Side-chain substitutions in a nanobody directed at an Mce family protein

Target, an Mce family protein from Gordonia amarae (possibly a single domain): MLFTGNGDDDEAGRAQALAAATTGVTTMLTADPADAEGFADRVIGTSAGQRRDQLTAARDSLIDAARGLATPSTGNVIVAGLRSDPTDGDAEGSTAQALLVAEASDPELVGSTAQGDRITLSVRLLRTADGWRITGAVPVKAGS

Starting nanobody: EVQLVESGGGLVQAGGSLRLSCVASGISEDLVYMAWYRQPPGNERDWVATIRTDGTSYADSVKGRFTVSRDNAKNTLYLQMNSLEPEDTATYYCWDLVRAIWGQGTLVTVSS

Structure prediction before any mutation:
């Protein structure tokens, strides 16, 4: 009995989008003040569209965020799920939205003011020619 | 749609003061990782100040004269500018690092 092969393009799109969201969020939460330029370039590299353009224009802001750390930050995604199916499977131009729960030593790197180190993020994704990339990532509020 | 809108710019004499505002709309979360930048006429955009939940930092050229602050109830970031000099003349922008968005800017002109 096979579920692999034929008709799995939607499953490939879901899996690849979740992987890109997980990698991107982990990258955003993993910063070493001794390699602040590397941090900035990796965060830009996981991004696409207007987000990538804007972060490139404000690369110094990413460098400053890493340099402001007293100790290296680390992060780990605990769970990731799609809020919406990819609009066109794993094809270029497909988009998706994901919800991720992560833990981090410095949650402010993704804009979280949550007490403790658990963070919930809403992530928008685009399938580019080179794979899925993040077009937006924002914390989901604990309350209004 | 999330937007940042700066205001409070204008013409001021050297030695004077201005208070800039940056209102964030379309969000329900606190402002966390925000910055002020400025672009002098004919020049590149320069970093001015950054505010985090637990601290602020400033460019050397503005330390002691500028203070960044925020009011979470109004989703507003402020820049208090004192002892203004002609070299402070620029369009001032706020920047949200996490959302990767700029405001449209507010012009400050400091005359001697």
């Amino acid at each position: 009995m096979l579920f692999t092969g034929n008709g799995d393009d939607d499953e490939a799109g879901r899996a690849q989008a979740l992987a890109a969201a997980t990698t991107g969020v982990t990258t955003m939460l993993t910063a070493d003040p001794a390699d602040a330029e590397g941090f900035a370039d990796r965060v830009i590299g996981t991004s696409a569209g207007q987000r990538r353009d804007q972060l490139t224009a404000a690369r110094d802001s990413l460098i400053d965020a890493a340099r402001g750390l007293a100790t290296p930050s680390t992060g780990n995604v605990i769970v990731a799920g799609l809020r919406s199916d990819p609009t066109d499977g794993d094809a270029e131009g497909s988009t998706a939205q994901a919800l991720l729960v992560a833990e981090a030593s410095d949650p402010e790197l993704v804009g979280s003011t949550a007490q403790g180190d658990r963070i919930t993020l809403s992530v928008r994704l685009l399938r580019t020619a080179d794979g899925w990339r993040i077009t937006g990532a924002v914390p989901v509020k604990a309350g209004s | 749609e999330v937007q940042l809108v700066e205001s409070g710019g204008g013409l001021v004499q050297a030695g004077g003061s201005l208070r800039l505002s940056c209102v964030a709309s379309g969000i329900s979360e606190d402002l966390v990782y925000m910055a002020w930048y400025r672009q002098p006429p004919g020049n590149e955009r320069d970093w001015v100040a950054t505010i985090r939940t637990d601290g602020t930092s400033y460019a050397d050229s503005v330390k002691g004269r500028f203070t960044v602050s925020r009011d979470n109830a109004k989703n507003t970031l402020y820049l208090q500018m004192n002892s203004l000099e002609p070299e402070d003349t620029a369009t001032y922008y706020c920047w949200d690092l996490v959302r990767a968005i700029w405001g449209q800017g507010t012009l400050v002109t400091v005359s001697s």

The site comprises a helical stretch of the target around Gln54 to Ala65, a short helix and loop around Glu108 to Thr113, and the region near Lys141. Numbering is sequential along each chain, not by antibody convention. All structures and outcomes are model predictions, so experiments might show different effects on binding. Each mutant is made from, and compared with, the best design so far, called the incumbent.

The first mutant changes valine 32 to threonine in CDR1 and leucine 97 to tryptophan in CDR3. Val32 rests on the target's Glu108, Gly111 and Thr113, and Leu97 on its Ser61 and Leu62. The pair is expected to reduce affinity and is discarded. Thr32 retains only Thr113, while Trp97 reaches Leu62, Ala65 and Leu109, hydrogen bonding to the Leu109 backbone. The binder's Glu29 loses the target's Lys141. The larger ring may displace CDR1, but the two effects cannot be separated.

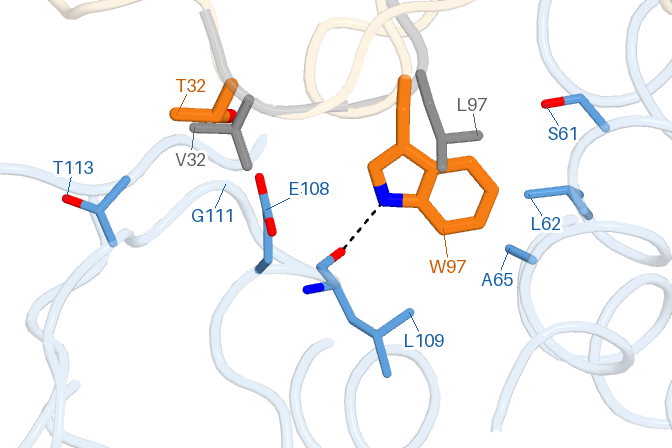
Valine 32 to threonine and leucine 97 to tryptophan near target Ser61, Leu62 and Thr113, with old side chains gray, new ones orange and target residues blue. Throughout, dashed lines are the polar contacts of just the one model drawn; only those that persist from model to model count as bonds in the text.

Serine 28 to threonine is next combined with aspartate 54 to glycine. Ser28 grazes the target's Lys141, and Asp54, in CDR2, lies close to the like charge of its Glu108. The score is essentially unchanged, and the incumbent stays. Thr28 packs against Lys141 and forms a backbone hydrogen bond with it, and Gly54 removes the charge, yet these apparent gains bring no net benefit.

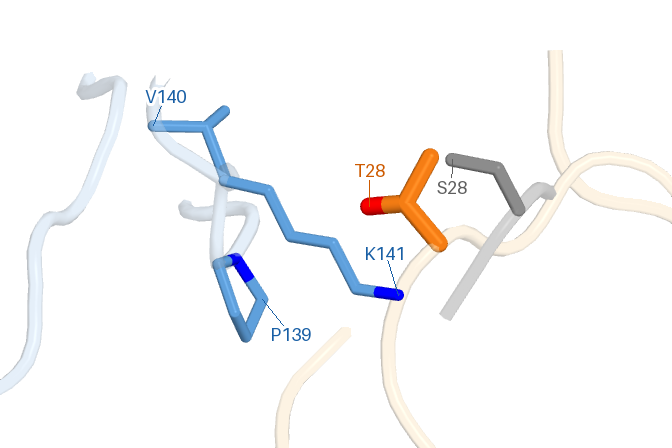
Serine 28 to threonine beside target Pro139, Val140 and Lys141.

Leucine 97 to proline alters the contact with the target's Ser61 and Leu62 alone. This mutant is inferior by the score. Pro97 only brushes Leu55 and Ser61, probably because its short ring cannot reach as leucine does; it may also constrain the CDR3 backbone.

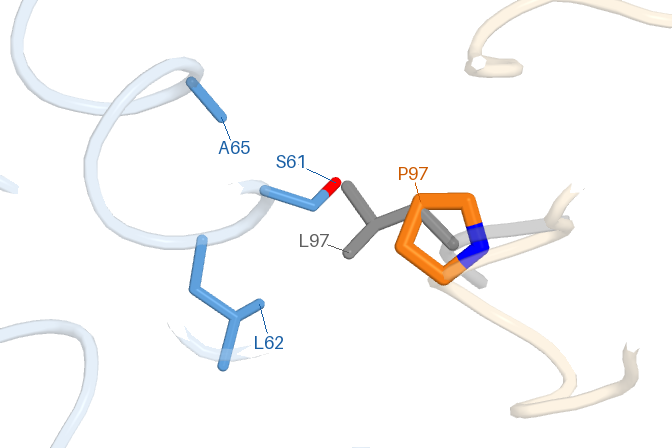
Leucine 97 to proline with target Ser61, Leu62 and Ala65.

Tyrosine 33 to aspartate replaces a CDR1 ring lying against the target's Ala65. The mutation is predicted to be severely damaging, and the nanobody can no longer be placed reliably. A carboxylate is presumably ill suited to a nonpolar contact flanked by the target's acidic Asp64 and Glu108.

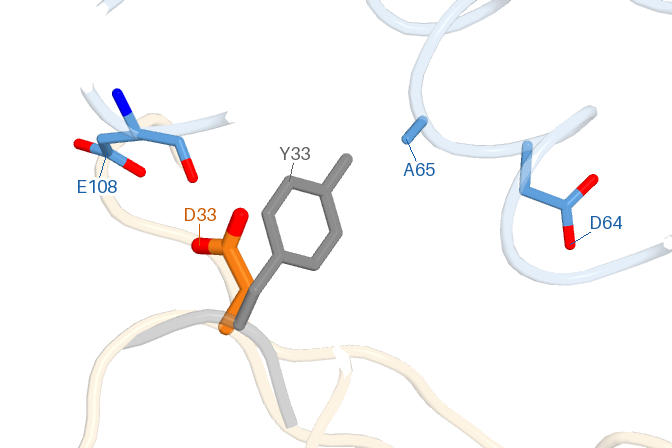
Tyrosine 33 to aspartate, overlaid on the incumbent's pose, with target Asp64, Ala65 and Glu108.

Another mutant joins glutamate 29 to serine with arginine 52 to asparagine. Glu29 leans on the target's Lys141, and Arg52 forms salt bridges with its Asp106 and Glu108. Affinity is expected to fall sharply, and no dependable binding mode emerges. Losing a positive charge against this acidic surface is a plausible cause, though Ser29 may contribute.

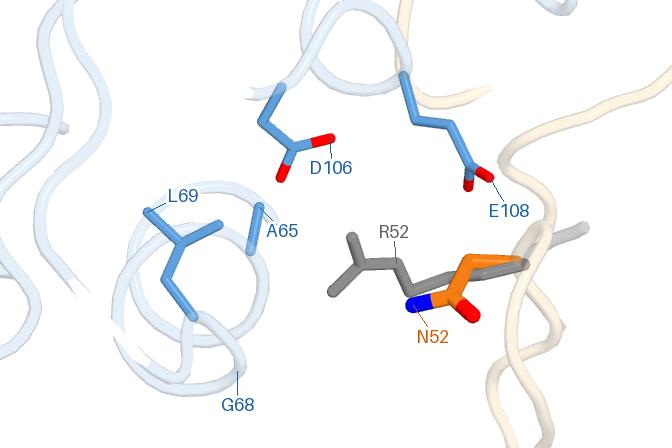
Arginine 52 to asparagine, overlaid on the incumbent's pose, with target Asp106 and Glu108.

Glutamate 29 to methionine, together with leucine 97 to valine, changes the contacts with the target's Lys141 and with its Ser61 and Leu62, respectively. The result is far inferior by the score, and its placement is uncertain. Valine may be too short to span the gap, while methionine removes an acid beside a lysine; either could matter.

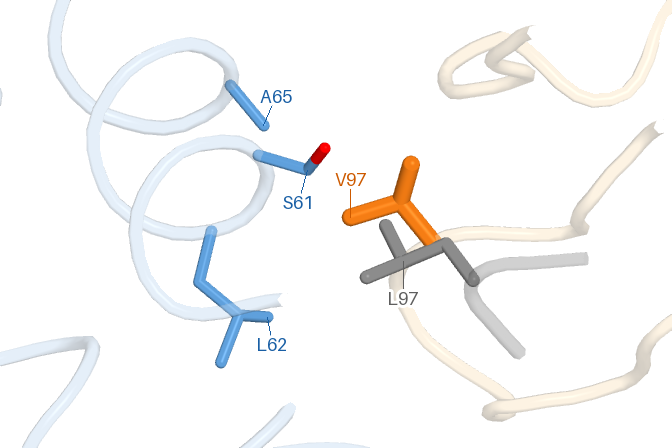
Leucine 97 to valine with target Ser61, Leu62 and Ala65.

Tyrosine 33 to leucine returns to the residue facing the target's Ala65. It is predicted to be advantageous and becomes the incumbent. Leu33 keeps Ala65 and adds Leu109. In the nanobody framework, Tyr37 now packs on the target's Ala58 and hydrogen bonds to its backbone, and Trp47 meets Asp60. A smaller hydrophobic side chain seems to let the framework settle against the helix.

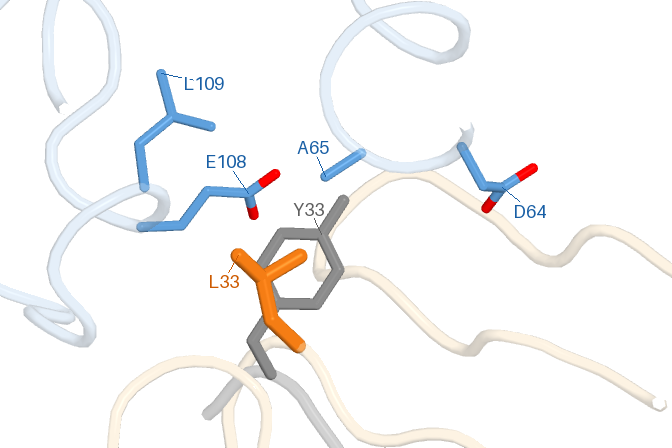
Tyrosine 33 to leucine with target Ala65 and Leu109.

On this background, valine 32 to arginine replaces a side chain touching the target's Glu108 and Gly111. Predicted affinity declines, so the mutation is set aside. Arg32 hydrogen bonds to the target's Val110 backbone, but the binder's Leu33, Thr50 and Val98 lose their packing on Ala65, Asp64 and Val110, respectively. Accommodating the long side chain here may cost more than the new bond returns.

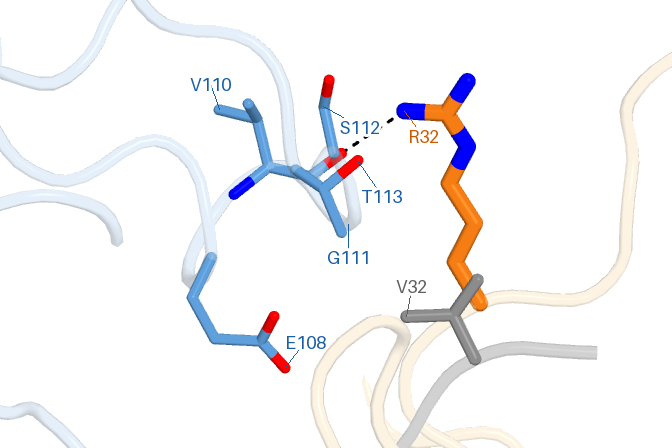
Valine 32 to arginine with target Glu108, Val110 and Gly111.

Aspartate 54 to glycine is then examined alone, with Asp54 now only skimming the target's Gly68. The mutation is predicted to be tolerated without benefit and is not retained. Gly54 makes no persistent contact, suggesting that this side chain contributes little.

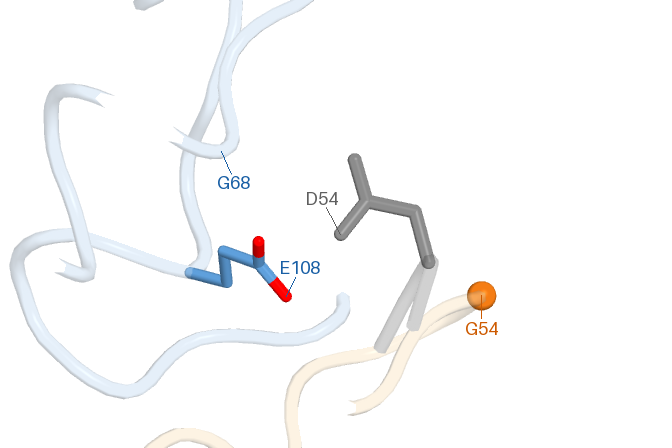
Aspartate 54 to glycine with target Gly68 and Glu108.

Valine 32 to threonine is paired with arginine 52 to tryptophan. Val32 contacts the target's Glu108 and Gly111, while Arg52 now forms a salt bridge with its Asp64 and lies against Gly68. The pair is expected to reduce affinity greatly, leaving no credible arrangement of the complex. Like asparagine, tryptophan cannot supply the positive charge, although Thr32 could share responsibility.

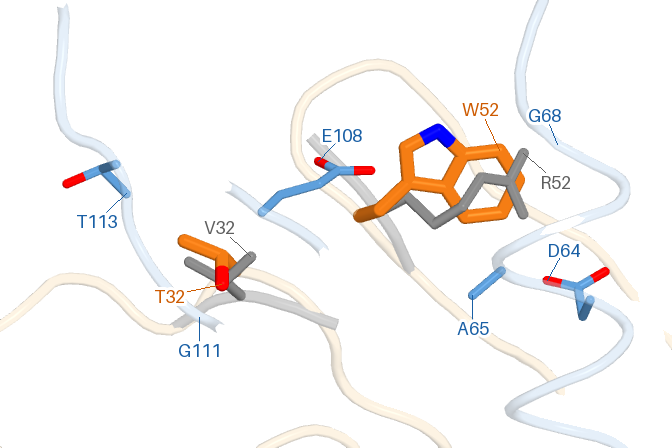
Valine 32 to threonine and arginine 52 to tryptophan, overlaid on the incumbent's pose, with target Asp64, Gly68, Glu108 and Gly111.

Valine 32 to arginine is also combined with tryptophan 95 to threonine. Val32 sits on the target's Glu108 and Gly111; Trp95, in CDR3, covers its Gln54, Leu55 and Ala58 and hydrogen bonds to Ser61. This mutant is superior by the score, and both mutations are carried forward. Arg32 packs against the target's Val110 and Ile119, Thr95 has no lasting contact, and the binder's Tyr37 now hydrogen bonds to Ser61. Since Arg32 alone was unfavorable, Thr95 makes the difference on this background, perhaps because removing the bulky ring lets the nanobody shift to accommodate the arginine.

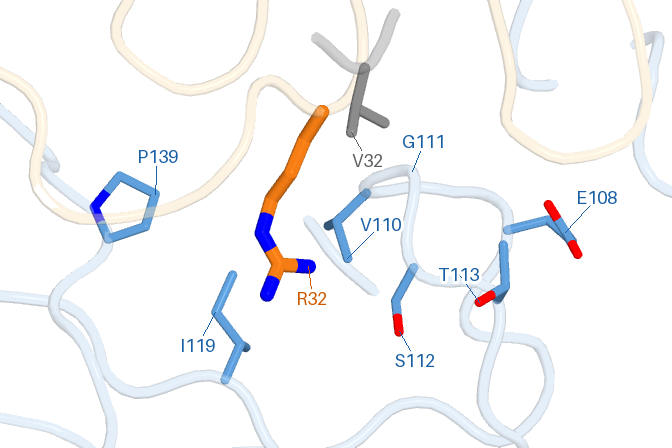
Valine 32 to arginine with target Val110, Ile119 and Pro139.

Glycine 55 to serine adds a side chain at a CDR2 position with no regular target contact. It is expected to enhance affinity and enters the incumbent. Ser55 hydrogen bonds to the target's Glu108 through both backbone and side chain, and the binder's Arg52 gains contacts with Ala65, Gly68 and the Asp64 backbone. A small hydroxyl suits the carboxylate and probably helps anchor the loop.

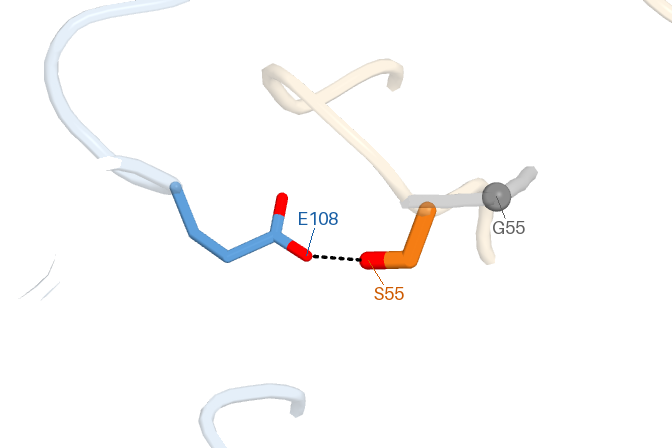
Glycine 55 to serine with target Glu108.

The following mutant carries threonine 50 to aspartate and leucine 97 to asparagine. Thr50 hydrogen bonds to the target's Asp64 and packs against it and Ala65, while Leu97 remains on Ser61 and Leu62. The combination is predicted to be highly damaging, with no trustworthy pose. Asp50 would set one acid against another, and Asn97 would put a polar group against a leucine; their shares are unresolved.

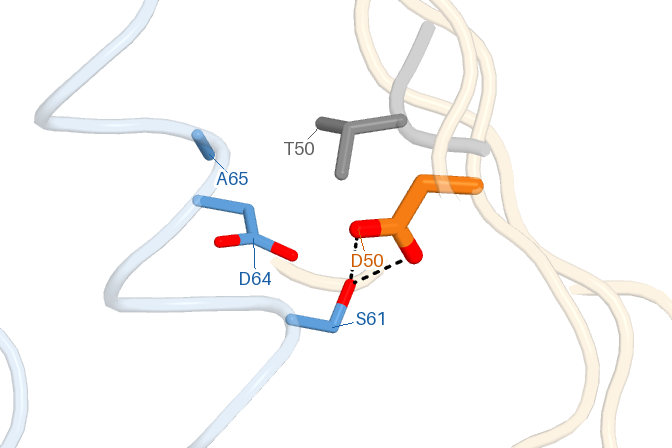
Threonine 50 to aspartate with target Ser61, Asp64 and Ala65.

Glutamate 29 to tyrosine accompanies the reversion of arginine 32 to valine. Glu29 lies along the target's Pro139, Val140 and Lys141; Arg32 hydrogen bonds to its Val110 backbone and packs on Val110, Ser112, Ile119 and Pro139. By the score, the mutant is inferior. Tyr29 loses Val140, Val32 returns to Glu108 and Gly111, and the binder's Arg52 exchanges its salt bridge with Asp64 for one with Asp106. The arginine at 32 may support the incumbent's pose, though Tyr29 confounds the comparison.

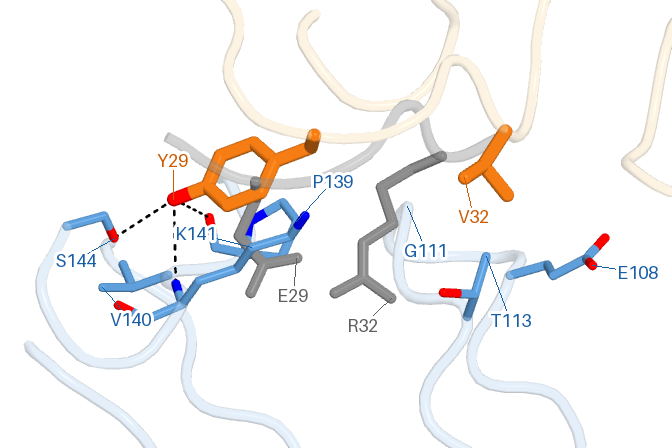
Glutamate 29 to tyrosine and arginine 32 to valine with target Glu108, Gly111, Pro139 and Lys141.

Threonine 53 to lysine affects a CDR2 residue that hydrogen bonds to the backbone of the target's Pro107, Glu108, Gly111 and Ser112. Expected affinity hardly moves, and threonine stays. Lys53 keeps the bonds to Glu108 made through its own backbone and gains a salt bridge with Asp117, which may offset the lost hydroxyl bonds.

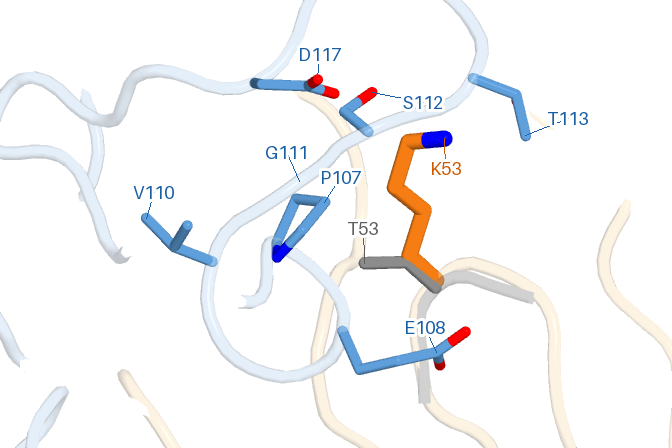
Threonine 53 to lysine with target Pro107, Glu108, Gly111, Ser112 and Asp117.

Aspartate 54 to lysine reverses a charge near the target's Glu108, to which Asp54 hydrogen bonds through its backbone. The mutation is predicted to be neutral and is not adopted. Lys54 keeps that bond but forms no salt bridge. As with glycine, the side chain appears to matter little.

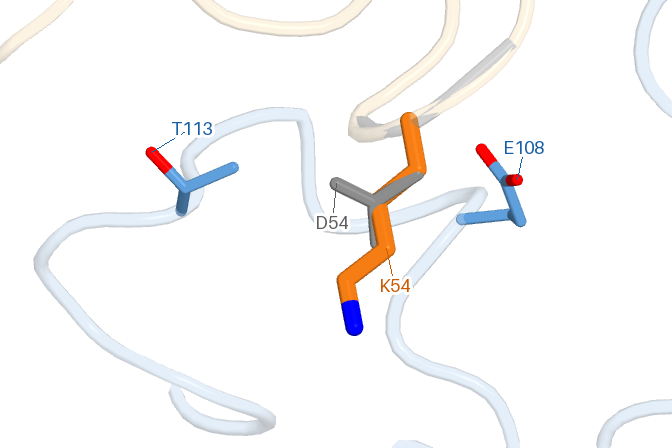
Aspartate 54 to lysine with target Glu108 and Thr113.

Serine 57 to threonine adds a methyl group to a CDR2 residue hydrogen bonded to the target's Asp64. The two designs score about equally, so the incumbent stands. Thr57 preserves the bond and adds packing against Asp64, suggesting that either small hydroxyl residue serves.

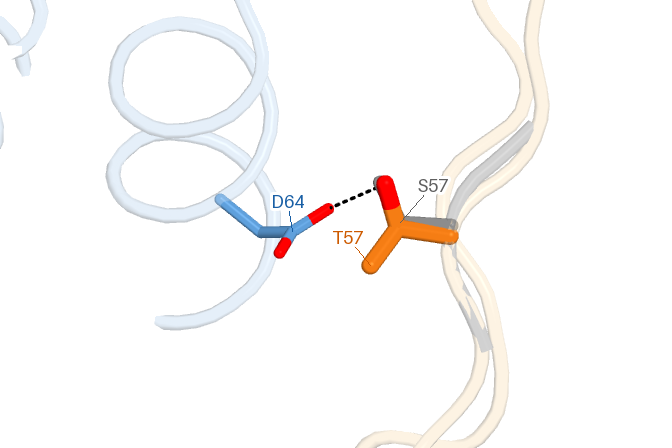
Serine 57 to threonine with target Asp64.

The best design combines tyrosine 33 to leucine, valine 32 to arginine, tryptophan 95 to threonine and glycine 55 to serine. It is far superior to the start by the score, and its interface is predicted with confidence.

Final nanobody: EVQLVESGGGLVQAGGSLRLSCVASGISEDLRLMAWYRQPPGNERDWVATIRTDSTSYADSVKGRFTVSRDNAKNTLYLQMNSLEPEDTATYYCTDLVRAIWGQGTLVTVSS

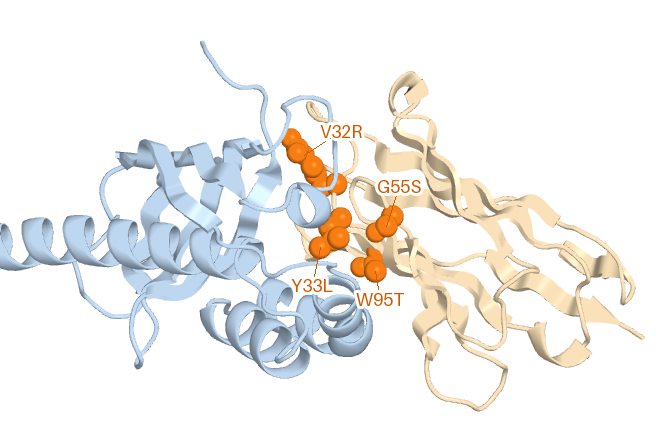
The final complex, with the target pale blue, the nanobody pale orange and side chains that differ from the start as orange spheres.

Against this target, the predictions favor hydrogen bond donors and a positive charge facing the acidic residues: nanobody Thr50, Arg52 and Ser57 at the target's Asp64, and Thr53 and Ser55 at its Glu108. Along the target helix they favor leucine at binder positions 33 and 97, with framework Tyr37, Trp47 and Trp102 providing further contact. Arg32, reaching the target's Val110 and Ile119, is favored when paired with the small Thr95. Position 54 is permissive, while 53 accepts lysine and 57 threonine without gain. The predictions disfavor aspartate at 33 and proline at 97. On the weaker evidence of paired mutations, they also argue against an acid at 50, other substitutions of Leu97, and replacing either Arg52 or the Glu29 that lies against the target's Lys141.